# Side-chain swaps in a minibinder for archaeal DsrE

Target, the archaeal sulfur reduction protein DsrE: MAKKTDYSKKSFLVIGTHGDEELEKATMTFACAGASTALGIRTKVFLTMNGVKLAQKGYAEKLKPVEGMAPVKQMMDAFLQSGGKIQVCIPCLESRGIDKNQFIDGVEFVNLMDFAAEAVDVDRVFTC

Starting binder, 64 residues: GSSERAEELIKKLQKLAEDIKKVFNKIFEADEEGGDSRELEEELKKLIREYFKVYAELIKVIKS

Co-folded model of the target and the binder:
């Protein structure tokens, strides 16, 4: 008898560390997060380091798709439409000179203590 | 033909979706039991990458 996981009771935090300097990793962040939400898992993406760039207005739209993969913008949209949430690392945007008003609507800005508290509380932290 | 190609790709996507679900289950089981999930995480990434690769090919075939 196979064990059946109740995904609605699971939480997943996906860490995204790359922007356009590593398109495959940027794309996989949202591909993995989207797969998680498709299963019904409560999923957030925490964007840190260069990954914070991905949530800027107009940024993901300009990225060319990695060969054999869908565009990052499409992955992000699917993730958000499935109920996914995006968090942006405050120290990381400050160090890059990016104002909060440059970000798409609905992102949450979090400090490193907020991230640490959530990372302890979720069922799984994952980096793609 | 392209109809046969599309059916082949759809079957491949179905298998990949099943495998992805299995690996997610194994990762959560390993977490509950305190086991090592590093190999499972790499397998999950590989399967998800392959899924979207096949999906992109299917879209090309349908639109051709």
């Amino acid at each position: 008898m196979a064990k059946k996981t109740d995904y609605s009771k699971k939480s997943f935090l996906v860490i995204g560390t790359h922007g356009d300097e590593e398109l495959e990793k940027a794309t996989m962040t949202f591909a993995c997060a989207g797969a998680s939400t498709a299963l019904g898992i409560r999923t957030k993406v925490f964007l840190t380091m260069n990954g914070v760039k991905l949530a800027q207005k107009g940024y993901a739209e300009k990225l060319k798709p990695v060969e054999g993969m869908a565009p990052v913008k499409q992955m992000m949209d699917a993730f958000l439409q499935s109920g996914g949430k995006i968090q942006v690392c405050i120290p990381c945007l400050e160090s890059r000179g990016i104002d909060k008003n440059q970000f798409i609507d609905g992102v949450e800005f979090v400090n490193l203590m907020d991230f640490a508290a959530e990372a302890v509380d979720v069922d799984r932290v994952f980096t793609c | 033909g392209s109809s046969e190609r599309a059916e082949e790709l759809i079957k491949k996507l179905q298998k990949l979706a099943e495998d992805i679900k299995k690996v997610f289950n194994k990762i959560f089981e390993a977490d509950e039991e305190g086991g090592d999930s590093r190999e499972l995480e790499e397998e999950l990434k590989k399967l998800i990458r392959e899924y979207f690769k096949v999906y992109a090919e299917l879209i090309k075939v349908i639109k051709s």

The site on the target combined a helical surface (E24, K25, M28, A31, C32, A35, S36, L39, M75), strands (including K10, F12, R124, F126 and C128) and loops (including T5, Y7, I41, E67 to A70 and D123). Every structure and outcome here was computed, and none was tested at the bench.

Each step was compared with the baseline, meaning the best design up to that point. Target residues are always labelled as such, and all others belong to the binder.

## Step 1: K to I at position 21, E to W at position 41, R to K at position 49

Computed against the starting design, these swaps were negative for binding. They touched both binder helices and replaced two charges with hydrophobic groups. Neither sequence had a reliable placement on the target, so contacts could not explain the drop. The start remained the baseline.

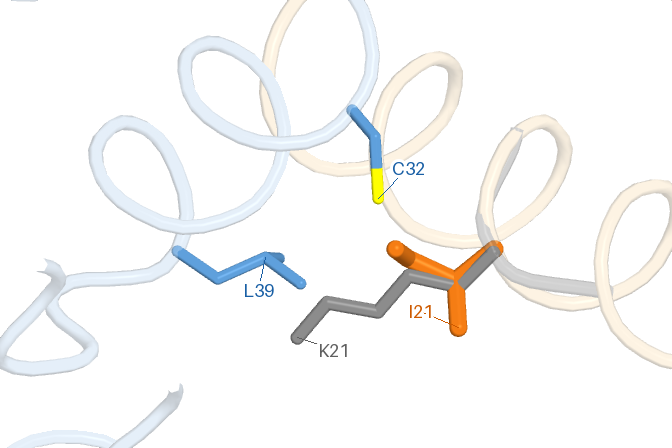
K to I at position 21 near target C32 and L39, with the old binder laid onto the new pose (old side chain gray, new orange, target blue). In every panel, a dashed line is a polar contact in that particular model; only those that persist from model to model count as bonds in the text.

## Step 2: R to Y at position 49

Y49 was predicted to be binding-neutral. Trading a positive charge for an aromatic ring on the second helix left the binding mode just as uncertain, and R49 stayed.

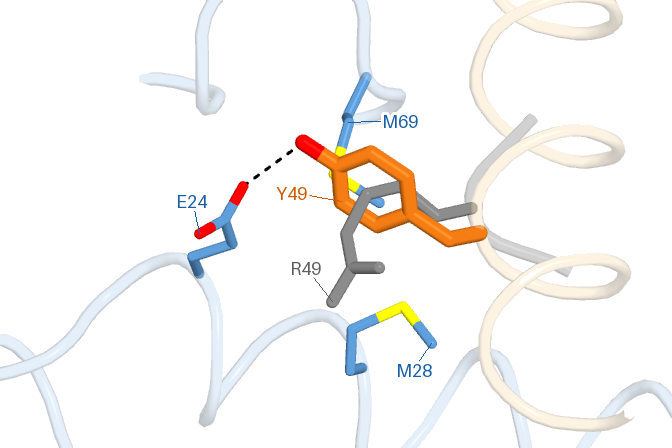
R to Y at position 49, with target E24, M28 and M69.

## Step 3: I to L at position 27

The change to L27 seemed to help predicted binding, and it became the baseline. The binder now had a well-defined pose, in which this first-helix residue lay against target R124 and made a backbone hydrogen bond to it. Leucine branches farther from the backbone than isoleucine and generally suits helices better, which may have eased the fit.

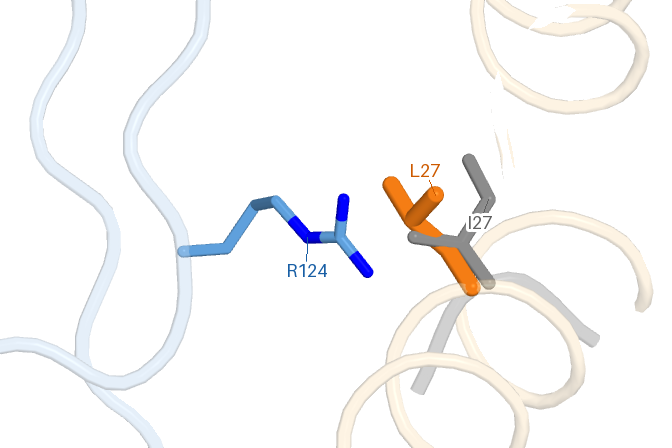
I to L at position 27, with target R124.

## Step 4: K to S at position 45, R to F at position 49, K to D at position 53

This set fell far below the baseline in the predictions and was dropped. K45 had rested on target F126 and C128, R49 had formed a salt bridge with target E24, and K53 had shared a backbone hydrogen bond with target G68. Afterwards there was no dependable pose. Removing three positive charges near acidic target E24 and E67 was a plausible cause, though no single swap could be blamed.

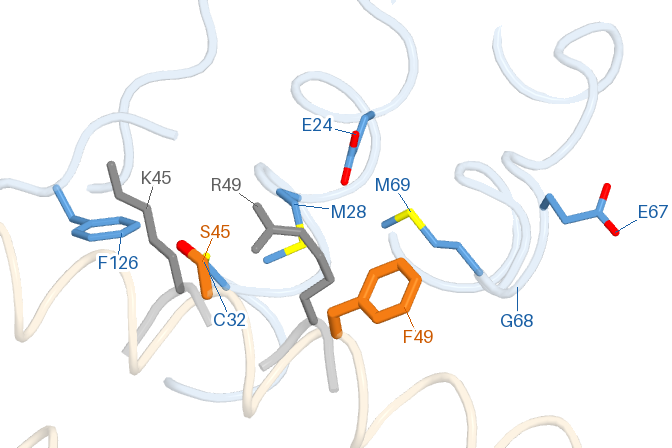
K to S at position 45 and R to F at position 49, with target residues including E24, M28 and F126.

## Step 5: E to D at position 32

Introducing D32 left the expected affinity about where it was. Neither acid held a lasting contact with the target, so shortening the side chain had little to disturb. E32 stayed.

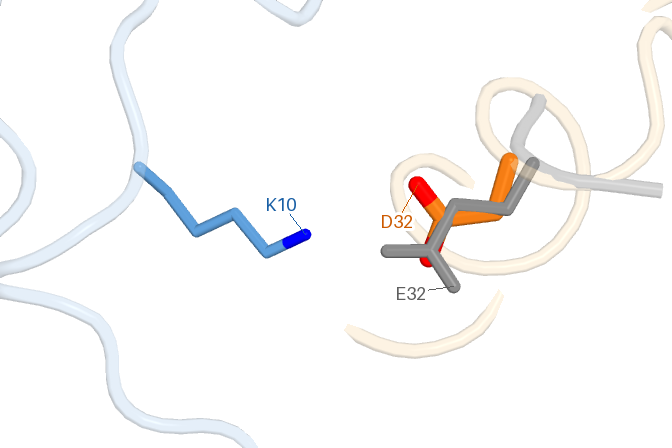
E to D at position 32, with target K10.

## Step 6: K to R at position 21

R21 looked like it would make little difference to modelled affinity. It kept lysine's contact with target L39 and added packing and a backbone hydrogen bond with target Y7. The extra contacts brought no clear benefit, and K21 was retained.

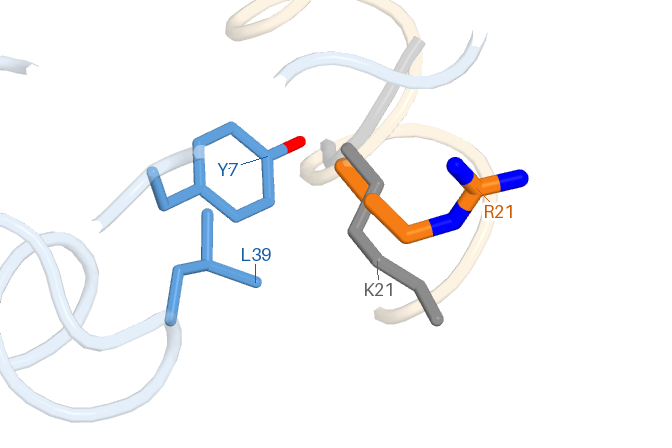
K to R at position 21, with target Y7 and L39.

## Step 7: F to Y at position 28, E to D at position 41, K to F at position 53

Computed binding was flat for this trio, so the baseline stood. Y28 kept the ring's contacts with target K10, I41, D123 and R124 and added a hydrogen bond to the backbone of target S11. D41 preserved the salt bridge to target R124 and the packing on target F126. F53 only grazed target G68, losing the backbone bond. Either all three were tolerated or their effects cancelled.

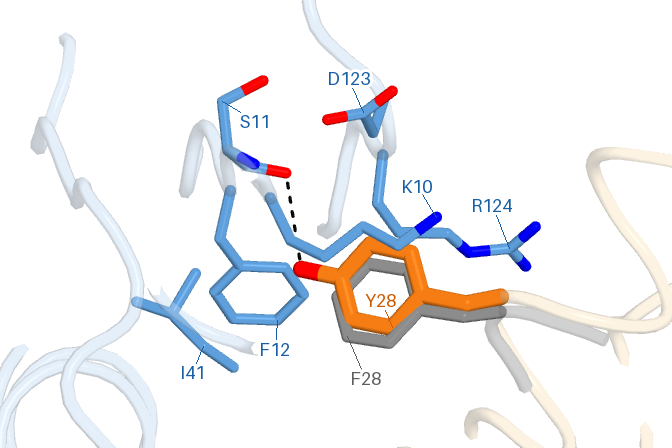
F to Y at position 28, with target residues including K10, S11 and R124.

## Step 8: F to L at position 24, L to D at position 27, F to L at position 28

Together these were a large predicted loss for binding and were discarded. F24 had nestled among target F12, A35, S36, L39 and I41, while L27 and F28 both lay against target R124. The variant had no settled pose. Shrinking two rings and putting a charge between them probably stripped too much hydrophobic surface from the first helix.

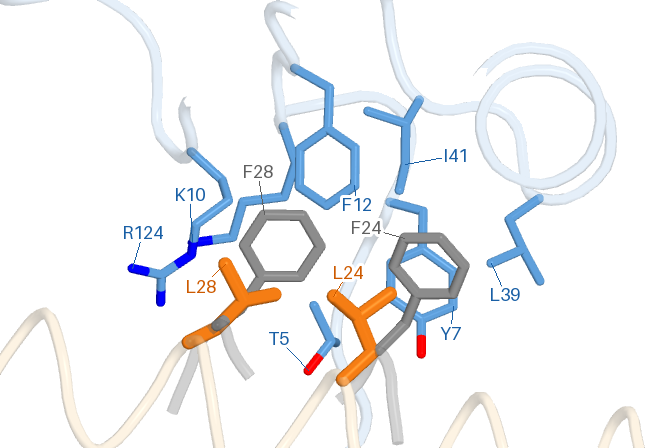
F to L at positions 24 and 28, with target residues including F12, L39, I41 and R124.

## Step 9: L to R at position 27

R27 seemed to hurt predicted binding badly. Leucine's fit against target R124 gave way to an uncertain pose. Charge repulsion may have contributed, but designs with isoleucine or aspartate here had also lacked a clear pose, suggesting a need for leucine's shape and hydrophobicity. L27 stayed.

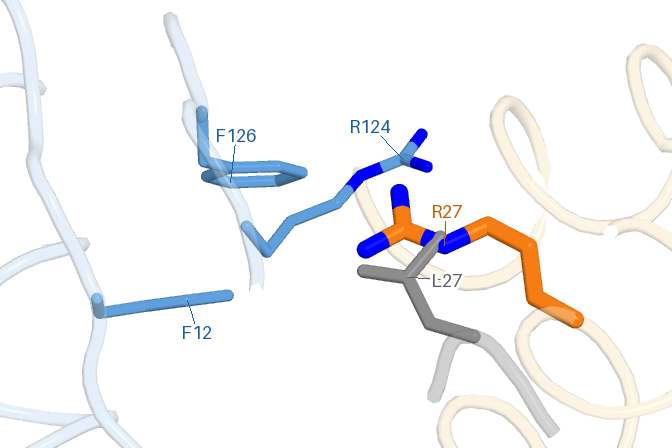
L to R at position 27, with target F12, R124 and F126.

## Step 10: F to Y at position 24, E to L at position 41, K to R at position 45

The model put this set far behind the baseline, with no reliable placement, and it was dropped. Y24 brought a hydroxyl to a largely hydrophobic patch, L41 could not keep the salt bridge to target R124, and R45 put a bulkier group where lysine had met target F126 and C128. Any of these could have mattered.

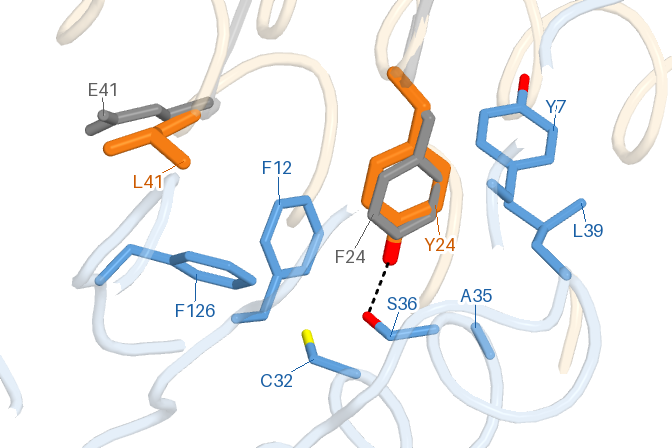
F to Y at position 24 and E to L at position 41, with target residues including F12, L39 and F126.

## Step 11: N to D at position 25, D to T at position 31, F to D at position 52

Introducing these swaps raised the predicted affinity, and all three were carried forward. D25 kept the hydrogen bonds to target T5 and Y7. Where D31 had no stable partner, T31 hydrogen-bonded to target R124 and the backbone of target D123, which an acid might have found less welcoming. D52 kept target M69 but lost phenylalanine's contacts with target A31 and M75.

Elsewhere, K21 and F28 picked up target Y7, and R49 bonded to the backbone of target E67. The gain belonged to the set and did not show that each swap helped.

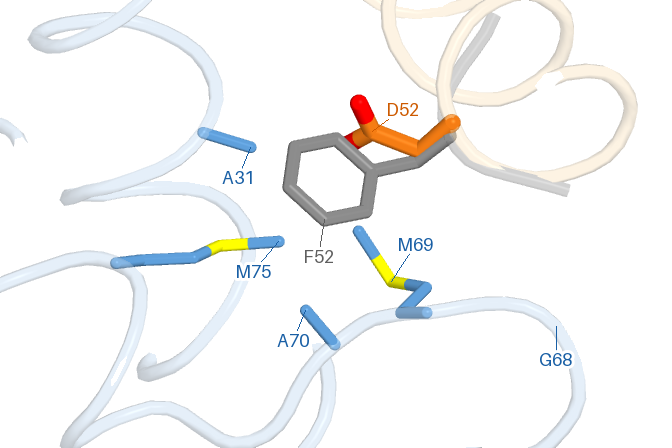
F to D at position 52, with target residues including A31, M69 and M75.

## Step 12: K to Y at position 45, R to K at position 49, K to M at position 53

This combination came up as a possible affinity gain in the model and became the baseline. Y45 left lysine's partners, target F126 and C128, to pack on target M28 and hydrogen-bond to target E24. Tyrosine's ring and hydroxyl suit such a mixed surface.

K49 kept the salt bridge to target E24 and the contact with target M28, giving up target M69 and E67. M53 merely brushed the target's E67 to M69 loop, and D52 shifted from target M69 to M75.

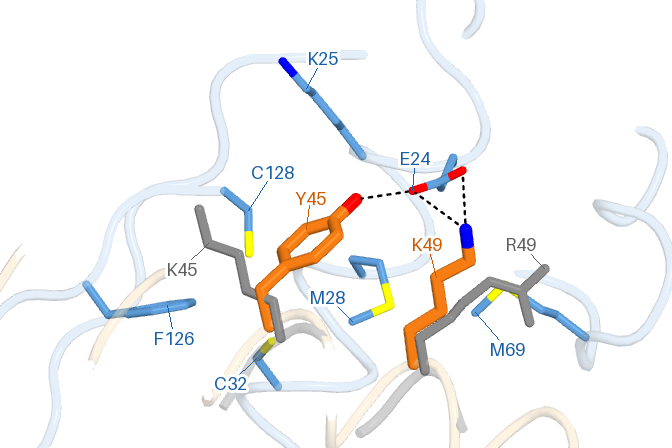
R to K at position 49 and K to Y at position 45, with target residues including E24, K25 and M28.

## Step 13: I to V at position 48, D to F at position 52, A to H at position 56

Computed against the baseline, these swaps were positive for binding, and all were kept. The smaller V48 held on to target M28, A31 and C32 but no longer reached target A35. F52 added target A31 to the contact with target M75, a hydrophobic pair that suits a ring. H56 lay against target G68 and M69, where alanine had hardly reached the loop, and Y45 gained target C128. Better overall packing was a likely explanation.

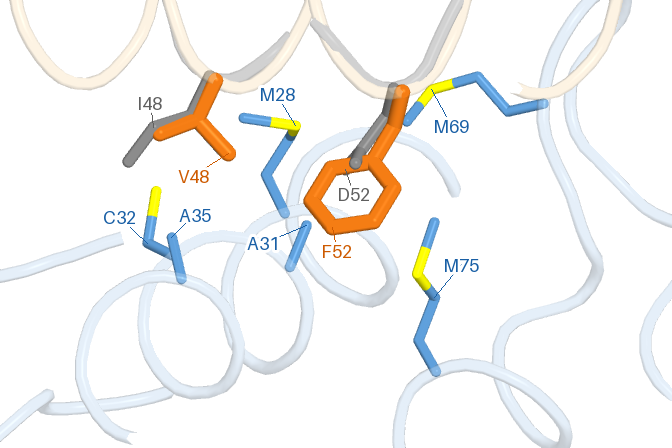
I to V at position 48 and D to F at position 52, with target residues including M28, A31, C32 and M75.

## Step 14: I to E at position 59

E59 was binding-neutral in the predictions and was not adopted. Isoleucine had no persistent target contact and glutamate only skimmed target Q74, so this position appeared peripheral.

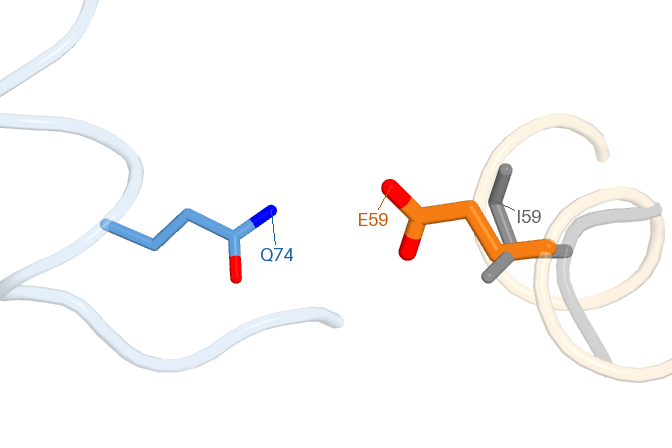
I to E at position 59, with target Q74.

## Step 15: V to W at position 48

The change to W48 seemed to do serious harm to modelled binding, so V48 stayed. Tryptophan kept target C32 and reached target F12, A35 and F126, but left target M28 and A31. Although F52 gained target A35, F24 lost target S36, T31 lost its bond to target D123, and L44 lost target F126. The large ring probably displaced both helices.

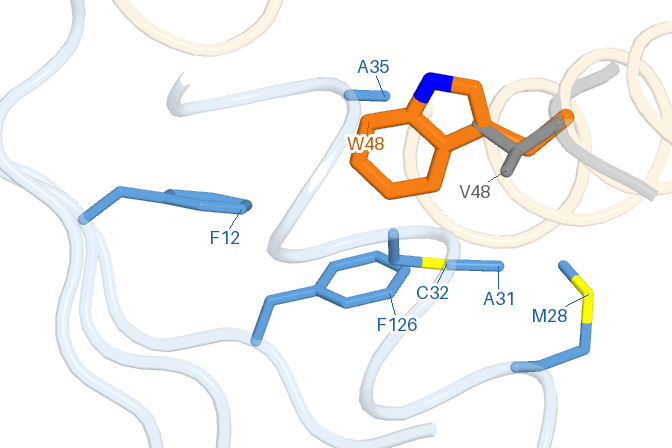
V to W at position 48, with target residues including F12, M28, C32 and F126.

## Step 16: K to V at position 49

V49 was predicted to underperform the baseline by a wide margin, and K49 was retained. Valine still touched target M28, but the salt bridge to target E24 disappeared, as did the contact between Y45 and target C128. Once the binder had a defined pose, this position apparently needed a long, positive side chain.

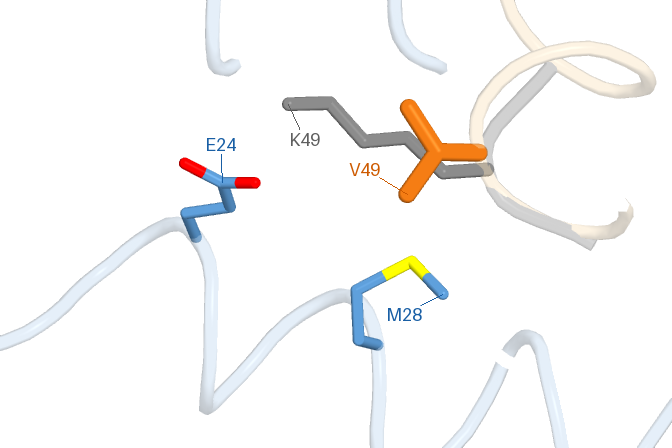
K to V at position 49, with target E24 and M28.

## Step 17: L to I at position 27, E to V at position 32, F to D at position 52

Introducing these three sharply lowered the expected affinity, and none was kept. I27 still touched target R124 but lacked the backbone hydrogen bond. V32 lost the salt bridge that E32 had by now formed with target K10. D52 kept target M75, traded target A31 for M69 and bonded to the backbone of target A70, while Y45 lost target C128. The result agreed with the earlier preference for L27 without isolating it.

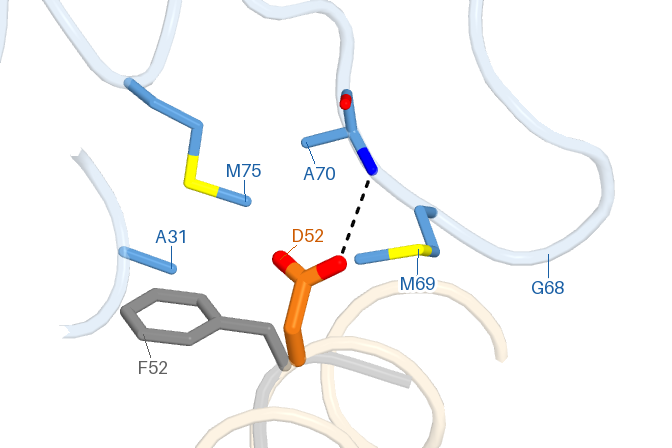
F to D at position 52, with target residues including A31, M69, A70 and M75.

## Step 18: V to L at position 48

L48 registered as a possible loss of predicted affinity, so V48 remained. Of valine's three partners, target M28, A31 and C32, leucine kept only the last, and Y45 again lost target C128. Since isoleucine had also reached all three and tryptophan had not, compact branching near the backbone seemed to suit this spot.

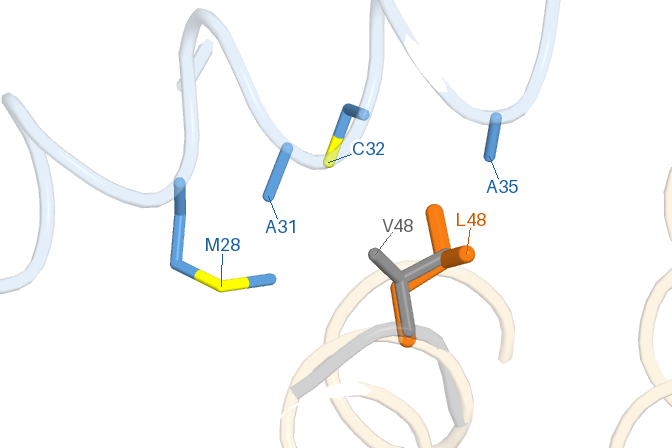
V to L at position 48, with target M28, A31, C32 and A35.

## The final design

The best design came from step 13. It had a confidently modelled interface and was predicted to bind far better than the start.

Final binder: GSSERAEELIKKLQKLAEDIKKVFDKLFEATEEGGDSRELEEELYKLVKEYFMVYHELIKVIKS

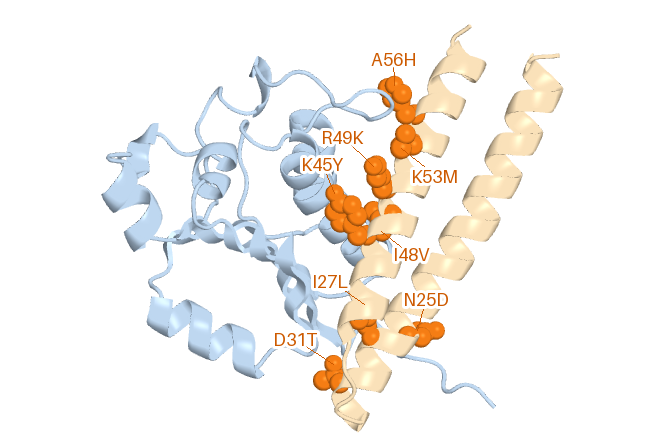
The whole final complex, with the target pale blue, the binder pale orange and side chains that differ from the start as orange spheres.

## What this target wants from a binder

On the first helix, the predictions favored leucine at 27 against target R124, flanked by F24 on the patch around target F12 and L39 and by an aromatic ring at 28. Polar groups lined the edges, with D25 at target T5 and Y7, T31 at target D123 and R124, and E32 at target K10.

On the second helix, they favored a compact, branched hydrophobe at 48 over target M28, A31 and C32, and a long positive side chain at 49 for target E24. E41 and L44 covered target F126. Y45, F52 and H56 extended the packing, though each was supported only as part of a group of swaps.

The clearest things to avoid, by these predictions, were arginine at 27, tryptophan or leucine at 48, and valine at 49. Changes to F24 also fared badly, but were only tried alongside others.